Substitutions in an antibody Fv modelled against a Cellulosilyticum bacteriocin immunity protein

Target, bacteriocin immunity protein from Cellulosilyticum: MKLSENPAFQGVDQDFVSRLETILSSANYKSNVEILGLLMAISNEANQKNIPFTPEMQLAILQYFKSQLPKNQRGQFDALVKMLSSKKGF

Starting Fv, numbered sequentially along each chain: VH: QVQLVQSGSELKKPGASVRISCKASGYTFTKDDVNWVRQAPGQGLEWMGWIDTDKGIPTYAQAFTGRFVFSLDTSVNTAYLQINSLEAGDTAVYYCARRDHDDSDSKSYWGQGTLVTVSS VL: QSALTQPPSASGSPGQSVTISCTGTSSNVGFLDYVSWYQQHPGSAPKLIIYEVSKRPSGVPDRFSGSKSGNTASLTVSGLQAEDEADYYCSSFTMFQGFVFGGGTKLTVL

The two are predicted to dock like this:
Amino acid sequence: MKLSENPAFQGVDQDFVSRLETILSSANYKSNVEILGLLMAISNEANQKNIPFTPEMQLAILQYFKSQLPKNQRGQFDALVKMLSSKKGF
Amino acid sequence: QVQLVQSGSELKKPGASVRISCKASGYTFTKDDVNWVRQAPGQGLEWMGWIDTDKGIPTYAQAFTGRFVFSLDTSVNTAYLQINSLEAGDTAVYYCARRDHDDSDSKSYWGQGTLVTVSS
Amino acid sequence: QSALTQPPSASGSPGQSVTISCTGTSSNVGFLDYVSWYQQHPGSAPKLIIYEVSKRPSGVPDRFSGSKSGNTASLTVSGLQAEDEADYYCSSFTMFQGFVFGGGTKLTVL
């Protein structure tokens, strides 16, 4: 499902949504650190543009990103999520 | 014995810069990221970001993407936080911190904190 | 306001149990099992007491326990002692904002 079709993005600036789809589609060649930086940059842009960045939008973006990965790399996304929920931190 | 030892307190005027050091010992410095955490007087904790100690690549929380610069000198196992164009609102204690994840235990290590006071 | 909501204060008498809540969203506390709790006494750096929702670092007494249900994590301090009087912060990792802290809870031992 495209982000533009997701109900979480109803009424959101279409240029912002289109740029998100482009950025997320190109992210499958990036390292785990670069992906985190990319997701944080998306959040910063939404704030700068006064676009409400709801939990529903955030989950939709994560699900969209996972769907853009080759099927043999979707386990890598799940491992990233688990790694960040475990021992990396302070 | 793992330690993070920070530089001493600083008294600065608005518009100045400051550099806080965080010297690590007792572990392989490039193994874990160094995180920076701010605590304004009487306030809560605020994550500022981390620096990847292997590649030297910083990641900043949104509020800290401008005047704040993380850097390293791996020859002396030291991370740095530089704050440019100091404002009165930068008055806070600044901590460096890391987590050890090599075994089935998780241990958190924090520097002692560095107080930066910004006043005219 | 903080990304994670904690009550500003909590209290209990010696020997009692107190539970401190930490409410986030479906995209952070509800999404990841990465919730940590820190204890901070006045003038000291924070100390990690719970990681990964419910795990204790070695050296932390087992009267500290953590749990999560839905979007809310909880820290329970049982058998309250005077030294438990401190500020307590929850923390979570978020995919879009990095690490975030709750606003803190001042625990008073009566």
């Amino acid at each position: 499902m495209k982000l533009s079709e997701n109900p979480a993005f109803q009424g959101v600036d279409q240029d912002f949504v289109s740029r998100l789809e482009t950025i997320l589609s190109s992210a499958n060649y990036k390292s785990n650190v670069e992906i985190l930086g990319l997701l944080m940059a998306i959040s910063n842009e939404a704030n700068q543009k006064n676009i409400p960045f709801t939990p529903e939008m955030q989950l939709a973006i994560l699900q969209y990103f996972k769907s853009q990965l080759p099927k043999n790399q979707r386990g890598q996304f799940d491992a990233l999520v688990k790694m960040l929920s475990s021992k990396k931190g302070f | 014995q793992v330690q993070l030892v920070q530089s001493g307190s600083e008294l600065k005027k608005p518009g100045a810069s400051v550099r806080i050091s965080c010297k690590a010992s007792g572990y392989t410095f490039t193994k874990d990221d160094v995180n920076w955490v701010r605590q304004a007087p009487g306030q809560g904790l605020e994550w500022m970001g981390w620096i990847d100690t292997d590649k030297g690549i910083p990641t900043y929380a949104q509020a800290f993407t401008g005047r704040f610069v993380f850097s390293l000198d791996t020859s002396v196992n030291t991370a740095y936080l530089q704050i440019n164009s100091l404002e009165a609102g930068d008055t806070a204690v600044y901590y460096c911190a890391r987590r050890d994840h090599d075994d089935s235990d998780s241990k958190s290590y924090w520097g002692q904190g560095t107080l930066v006071t910004v006043s005219s | 306001q903080s990304a994670l909501t904690q009550p500003p204060s909590a209290s209990g008498s010696p020997g009692q149990s107190v539970t401190i809540s930490c409410t986030g969203t479906s995209s952070n506390v509800g999404f990841l099992d990465y919730v940590s709790w820190y204890q901070q006494h006045p003038g000291s750096a924070p100390k990690l007491i719970i990681y990964e929702v419910s795990k204790r670092p070695s050296g932390v007494p087992d009267r500290f326990s953590g749990s999560k249900s839905g979007n809310t994590a909880s820290l329970t301090v049982s058998g309250l002692q005077a030294e438990d009087e401190a500020d307590y912060y929850c923390s979570s990792f978020t995919m879009f904002q990095g690490f975030v802290f709750g606003g803190g809870t001042k625990l008073t031992v009566l």

All structures and binding outcomes described here were predicted by computation, and none came from an assay.

(1) VL Ser27→Arg altered a CDR-L1 residue that lay against target Pro55 and hydrogen-bonded to Gln58. Scored against the parent sequence, here the starting Fv, the variant was predicted to bind far more weakly and was dropped. It could not be placed reliably on the target. A long, charged side chain probably did not fit where the small serine had approached the helix.

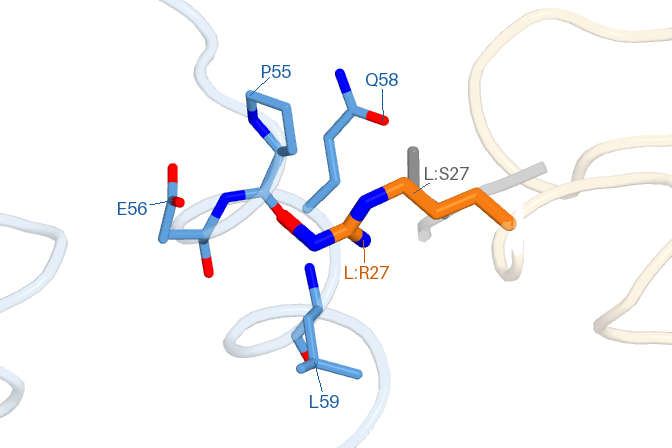
VL Ser27→Arg beside target Pro55, Glu56, Gln58 and Leu59, with the old side chain in gray, the new one in orange and target residues in blue. Each close-up shows one of several predicted models, with close polar atoms joined by dashes; the text counts only contacts that most of the models share.

(2) VL Phe31→Ile replaced a CDR-L1 ring that rested on target Leu59 and Leu62. The variant seemed, in the model, to bind less strongly than the parent sequence and was not kept. Its position on the target was uncertain. Isoleucine is also hydrophobic, but being shorter and β-branched, it may have been unable to cover these leucines.

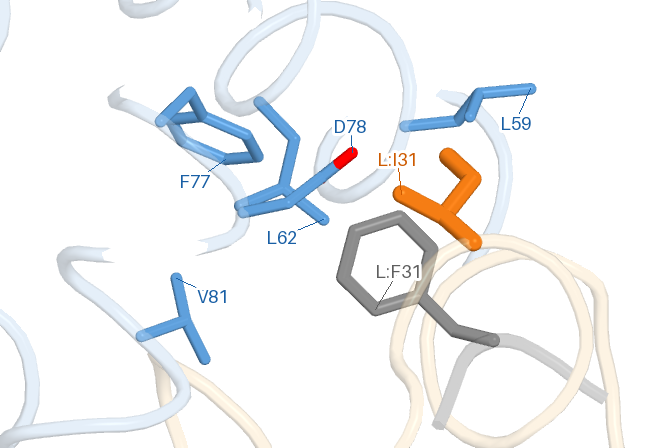
VL Phe31→Ile with target Leu59, Leu62, Phe77 and Val81.

(3) VL Phe96→Leu changed a CDR-L3 residue nestled among target Leu39, Phe53, Gln58, Ile61 and Leu62, with its backbone hydrogen-bonded to Ser43. The substitution impaired predicted binding and was set aside. No dependable binding geometry emerged. The smaller, nonplanar leucine presumably filled this largely hydrophobic pocket less well.

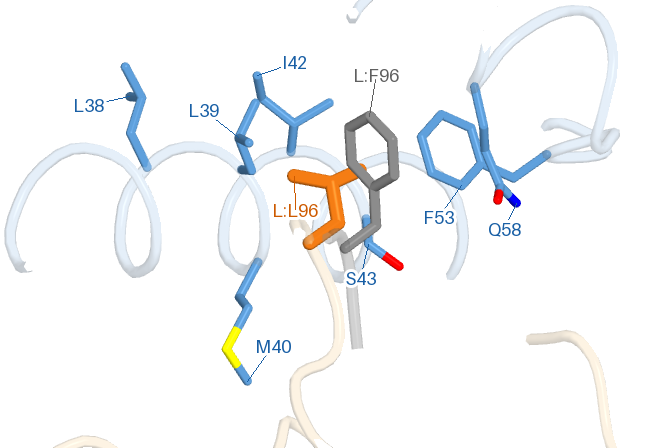
VL Phe96→Leu, laid onto the parent pose, with target Leu39, Ile42, Ser43, Phe53 and Gln58.

(4) VL Phe96→Tyr added a hydroxyl to the ring occupying the same pocket. The variant's computed binding was judged worse than that of the parent sequence, and phenylalanine was retained. The complex was again poorly defined. Aromatic character alone was apparently insufficient, perhaps because the pocket offered the hydroxyl neither room nor a hydrogen-bond partner.

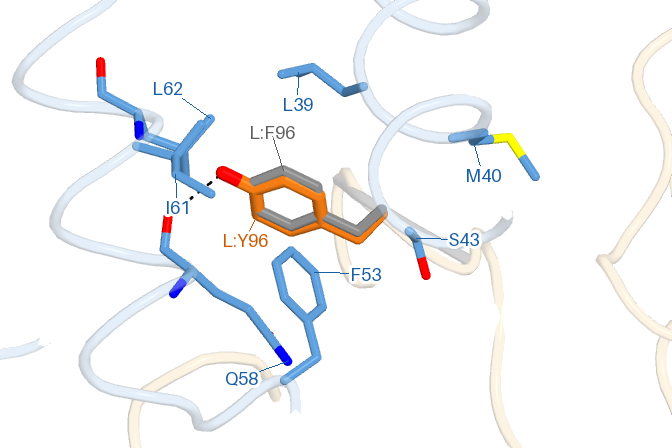
VL Phe96→Tyr with target Leu39, Phe53, Gln58, Ile61 and Leu62.

(5) VH Asp105→Glu lengthened an acidic CDR-H3 residue that had no persistent contact with the target. The variant appeared to bind about as strongly as the parent sequence in the prediction, and the parent was kept. Glu105 likewise stayed clear of the target, although the hydrogen bond from VH Arg99 to the target Phe90 backbone was lost. Conserving the charge at a position outside the interface probably changed little.

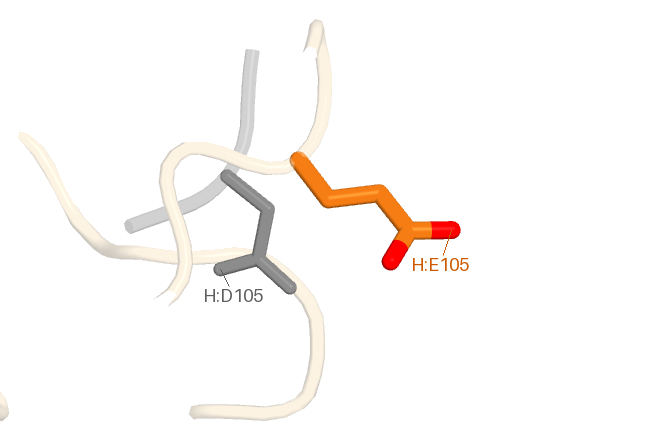
VH Asp105→Glu, with no target residue close enough to be drawn.

(6) VL Gln97→Tyr replaced a CDR-L3 residue that only grazed target Met40 and Ser43. The substitution greatly improved predicted binding, and the variant became the parent sequence. Tyr97 lay against target Ser43 and Phe53. Elsewhere, VL Phe31 reached target Phe77, while VL Glu52 lost contact with Ser86 and VL Met95 with Leu84. A broad, rigid ring probably covered the edge of the VL Phe96 pocket better than the flexible, polar glutamine had.

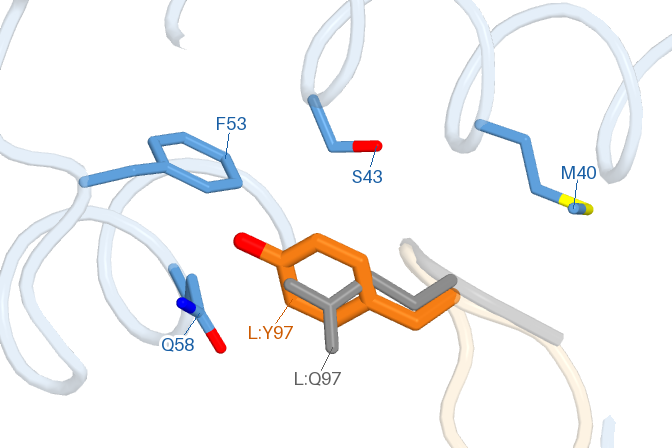
VL Gln97→Tyr with target Met40, Ser43, Phe53 and Gln58.

(7) VL Phe93→Asp put a carboxylate in place of a CDR-L3 ring that touched target Leu36 and Ser85. Compared with the new parent sequence, the variant's predicted binding was judged far worse, and it was discarded. The model found no convincing placement for it. Losing the nonpolar contact and pressing a charge against a leucine were both likely to be costly.

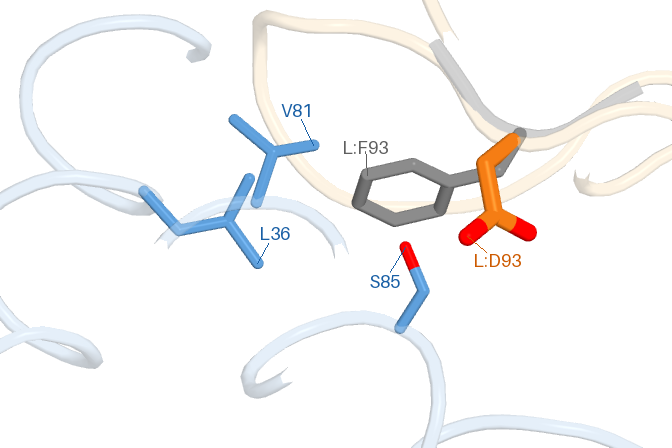
VL Phe93→Asp, laid onto the parent pose, with target Leu36, Val81 and Ser85.

(8) VL Tyr34→Arg changed a CDR-L1 residue that contacted target Lys82 and Ser85 and hydrogen-bonded to the Lys82 backbone. In the model, the variant seemed to bind far less strongly than the parent sequence and was not pursued. Its binding geometry remained unresolved. This stretch of the target carries Lys82, Lys87 and Lys88, so a bulky positive side chain may have been repelled.

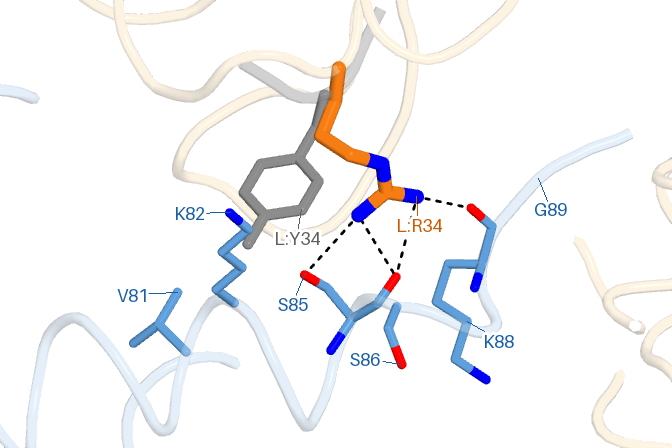
VL Tyr34→Arg with target Lys82, Ser85, Ser86 and Lys88.

(9) VH Asn35→Tyr/VL Ser27→Thr/VL Phe99→Tyr combined three substitutions. VH Asn35 had touched target Phe90, VL Ser27 had contacted Pro55 and hydrogen-bonded to Gln58, and VL Phe99 had lain along Lys88, Gly89 and Phe90. Together they severely impaired predicted binding, and none was carried forward. Both tyrosines touched Phe90, but VL Tyr99 no longer met Lys88 or Gly89. VL Thr27 kept the Gln58 hydrogen bond and exchanged Pro55 for Leu59. VL Met95 regained target Leu84, but the salt bridge between VH Asp33 and target Lys88 disappeared, as did the contacts of VH Trp50 with Leu36 and Lys88. Extra bulk around Phe90 may have displaced the target's C-terminal tail, although no single substitution could be blamed.

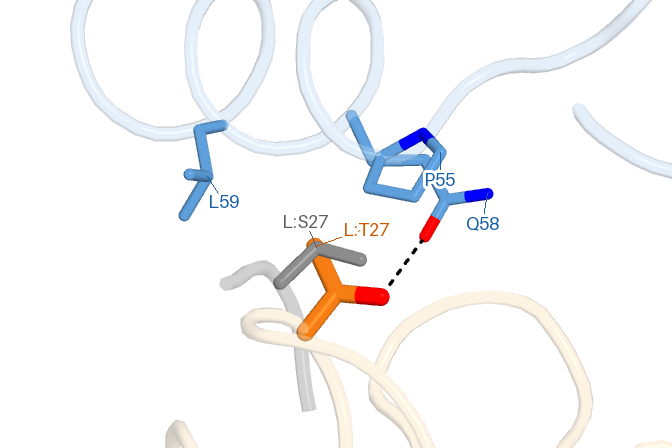
VL Ser27→Thr, one of the three substitutions, with target Pro55, Gln58 and Leu59.

(10) VH Trp50→Tyr reduced the size of a CDR-H2 aromatic residue that contacted target Leu36 and Lys88. Scored against the parent sequence, the variant was predicted to bind far more weakly, so tryptophan stayed. Tyr50 still touched both residues. The hydrogen bond to the target Phe90 backbone passed from VL Tyr38 to VL Ser36, and VH His101 gained contact with target Ser86. These modest shifts did not explain so large a loss, though the broader indole may have packed more fully.

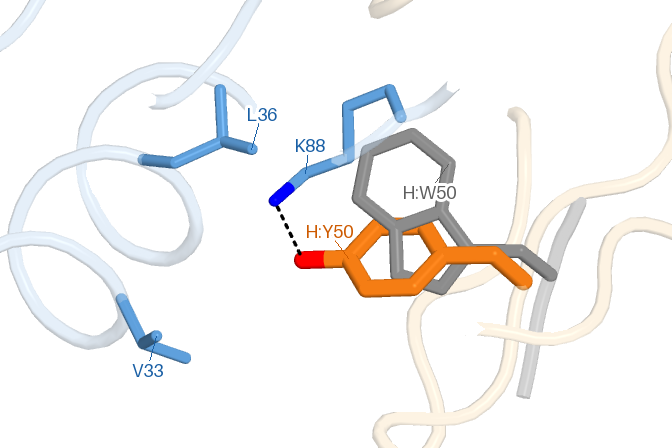
VH Trp50→Tyr with target Val33, Leu36 and Lys88.

(11) VL Asp33→Glu/Tyr34→Ser/Met95→Leu altered CDR-L1 and CDR-L3 together. Asp33 had made no lasting target contact, Tyr34 had engaged target Lys82 and Ser85, and Met95 had touched Leu39, Leu62 and Val81. The variant appeared, by prediction, to bind more strongly than the parent sequence and replaced it. The backbone of VL Glu33 hydrogen-bonded to target Ser85, Ser34 only brushed Leu84 and Ser85, and Leu95 retained just Leu62. VH Gln62 gained a hydrogen bond to target Asn47 and VL Glu52 recovered Ser86, while VL Phe31 lost Phe77. The smaller residue at VL 34 may have let the loop settle against the helix, but the gain could be assigned only to the set. Tyr34 was dispensable in this context, suggesting that the result in variant 8 owed more to the incoming arginine than to the missing ring.

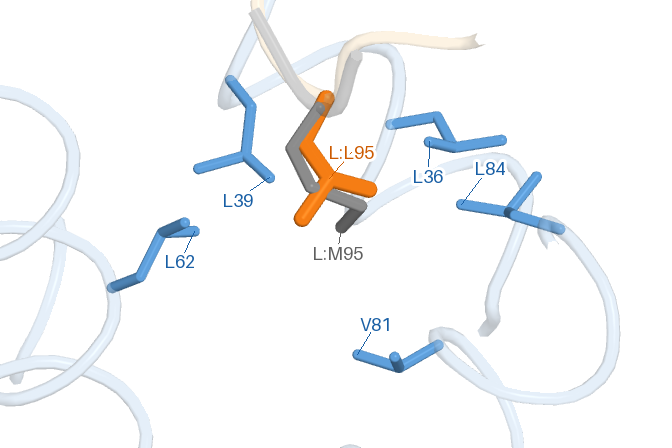
VL Met95→Leu, one of the three substitutions, with target Leu36, Leu39, Leu62, Val81 and Leu84.

(12) VL Glu33→Met removed the charge from the residue whose backbone hydrogen-bonded to target Ser85. The substitution weakened predicted binding and was not adopted. Met33 had no stable target contact. VH Gln62 lost its hydrogen bond to target Asn47 and VL Ser27 its contacts with Pro55 and Leu59, although VH Asp33 gained packing against Lys88 and VH His101 against Ser86. Since methionine has the same backbone, the effect was probably indirect, through loop position or the loss of an acid near the target's lysines.

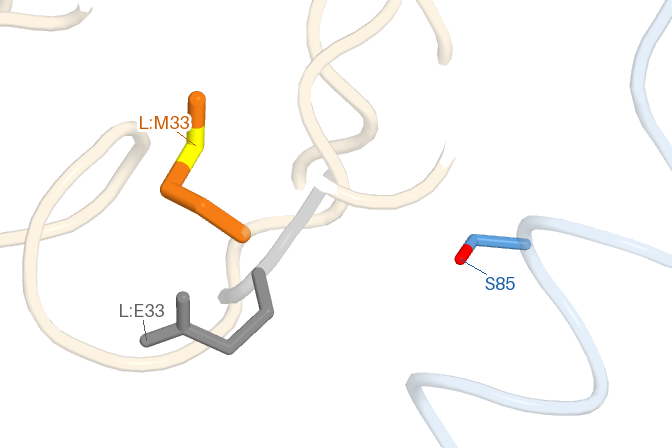
VL Glu33→Met with target Ser85.

(13) VL Ser27→Glu returned to the serine that hydrogen-bonded to target Gln58 and, in this parent, also contacted Pro55 and Leu59. The variant's computed binding was judged worse than that of the parent sequence, which was retained. Glu27 only skimmed Pro55 and Gln58, without the hydrogen bond. Nearby, VL Thr25 lost Pro55 and VL Phe31 lost Leu59 and Leu62, while VH Gln62 gained a hydrogen bond to the target Ser43 backbone. With arginine also disfavored, side-chain length seemed a likelier problem than the sign of the charge, and glutamate may have pushed CDR-L1 off the helix.

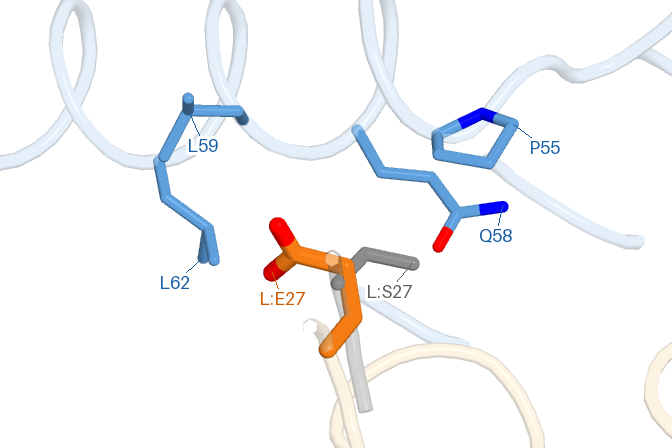
VL Ser27→Glu with target Pro55, Gln58, Leu59 and Leu62.

(14) VL Thr94→Asn changed a CDR-L3 residue that had no sustained contact with the target. The variant seemed to bind more strongly in the model and became the parent sequence. Asn94 hydrogen-bonded to target Gln58, which also kept its bond to VL Ser27. VH His101 gained contact with target Ser86, while the backbone hydrogen bond from VL Glu33 to Ser85 was lost, indicating that this bond was not essential. The asparagine amide, able to both donate and accept hydrogen bonds, probably reached a partner that the shorter threonine could not.

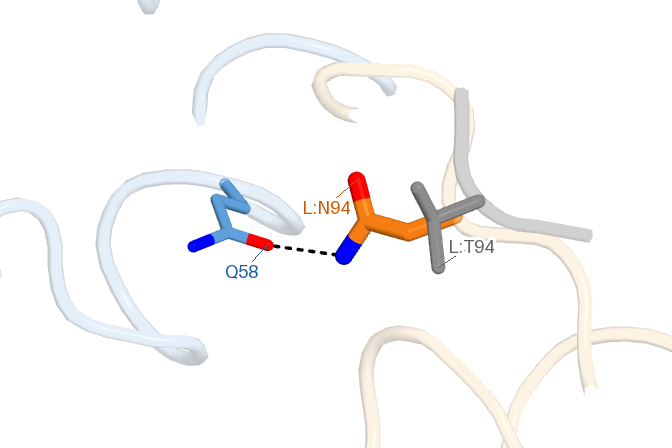
VL Thr94→Asn with target Gln58.

(15) VL Phe96→Ile replaced the ring that still sat among target Leu39, Phe53, Gln58, Ile61 and Leu62, its backbone bonded to Ser43. The substitution sharply impaired predicted binding and was rejected. No reliable arrangement of the complex was obtained. Taken with the leucine and tyrosine variants, this suggested a pocket closely matched to a flat, unsubstituted phenyl ring.

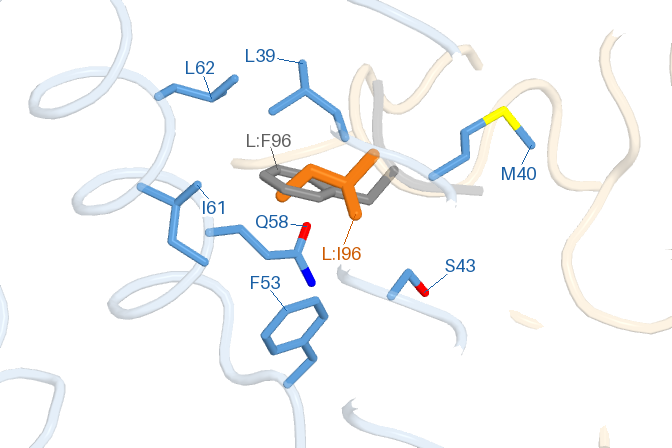
VL Phe96→Ile with target Leu39, Phe53, Gln58, Ile61 and Leu62.

The best design overall was variant 14, which carried VL Asp33→Glu/Tyr34→Ser/Thr94→Asn/Met95→Leu/Gln97→Tyr and an unchanged VH. It was predicted to bind far better than the starting Fv, with a confidently modelled interface.

Final Fv: VH: QVQLVQSGSELKKPGASVRISCKASGYTFTKDDVNWVRQAPGQGLEWMGWIDTDKGIPTYAQAFTGRFVFSLDTSVNTAYLQINSLEAGDTAVYYCARRDHDDSDSKSYWGQGTLVTVSS VL: QSALTQPPSASGSPGQSVTISCTGTSSNVGFLESVSWYQQHPGSAPKLIIYEVSKRPSGVPDRFSGSKSGNTASLTVSGLQAEDEADYYCSSFNLFYGFVFGGGTKLTVL

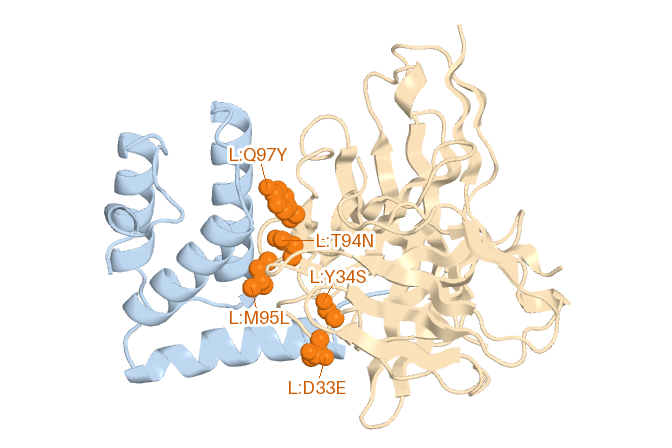
The final complex, with the target in pale blue, the Fv in pale orange and side chains that differ from the start as orange spheres.

Overall, the predictions favored aromatic side chains on the target's hydrophobic surfaces: VL Phe96 in the pocket lined by Leu39, Phe53, Ile61 and Leu62, VL Tyr97 on Ser43 and Phe53, VL Phe31 on Leu59 and Leu62, and VL Phe93 and VH Trp50 on Leu36. Target Gln58 was best served by compact, neutral hydrogen-bonding residues, VL Ser27 and Asn94. Glutamate was preferred to methionine at VL 33, whereas VL Ser34 and Leu95 were supported only as part of a set. The target's terminal Phe90 lay between the domains, enclosed by VH Asn35, Val37, Trp47, Ala97, Arg99 and Trp110 and VL Tyr38, Phe99 and Phe101, while VH Asp33 paired with target Lys88; none of these was tested alone. The predictions disfavored long, charged residues at VL 27, arginine at VL 34, an acid at VL 93, smaller replacements for VL Phe31 or VH Trp50, every replacement tried for VL Phe96 and, less certainly, added bulk around target Phe90.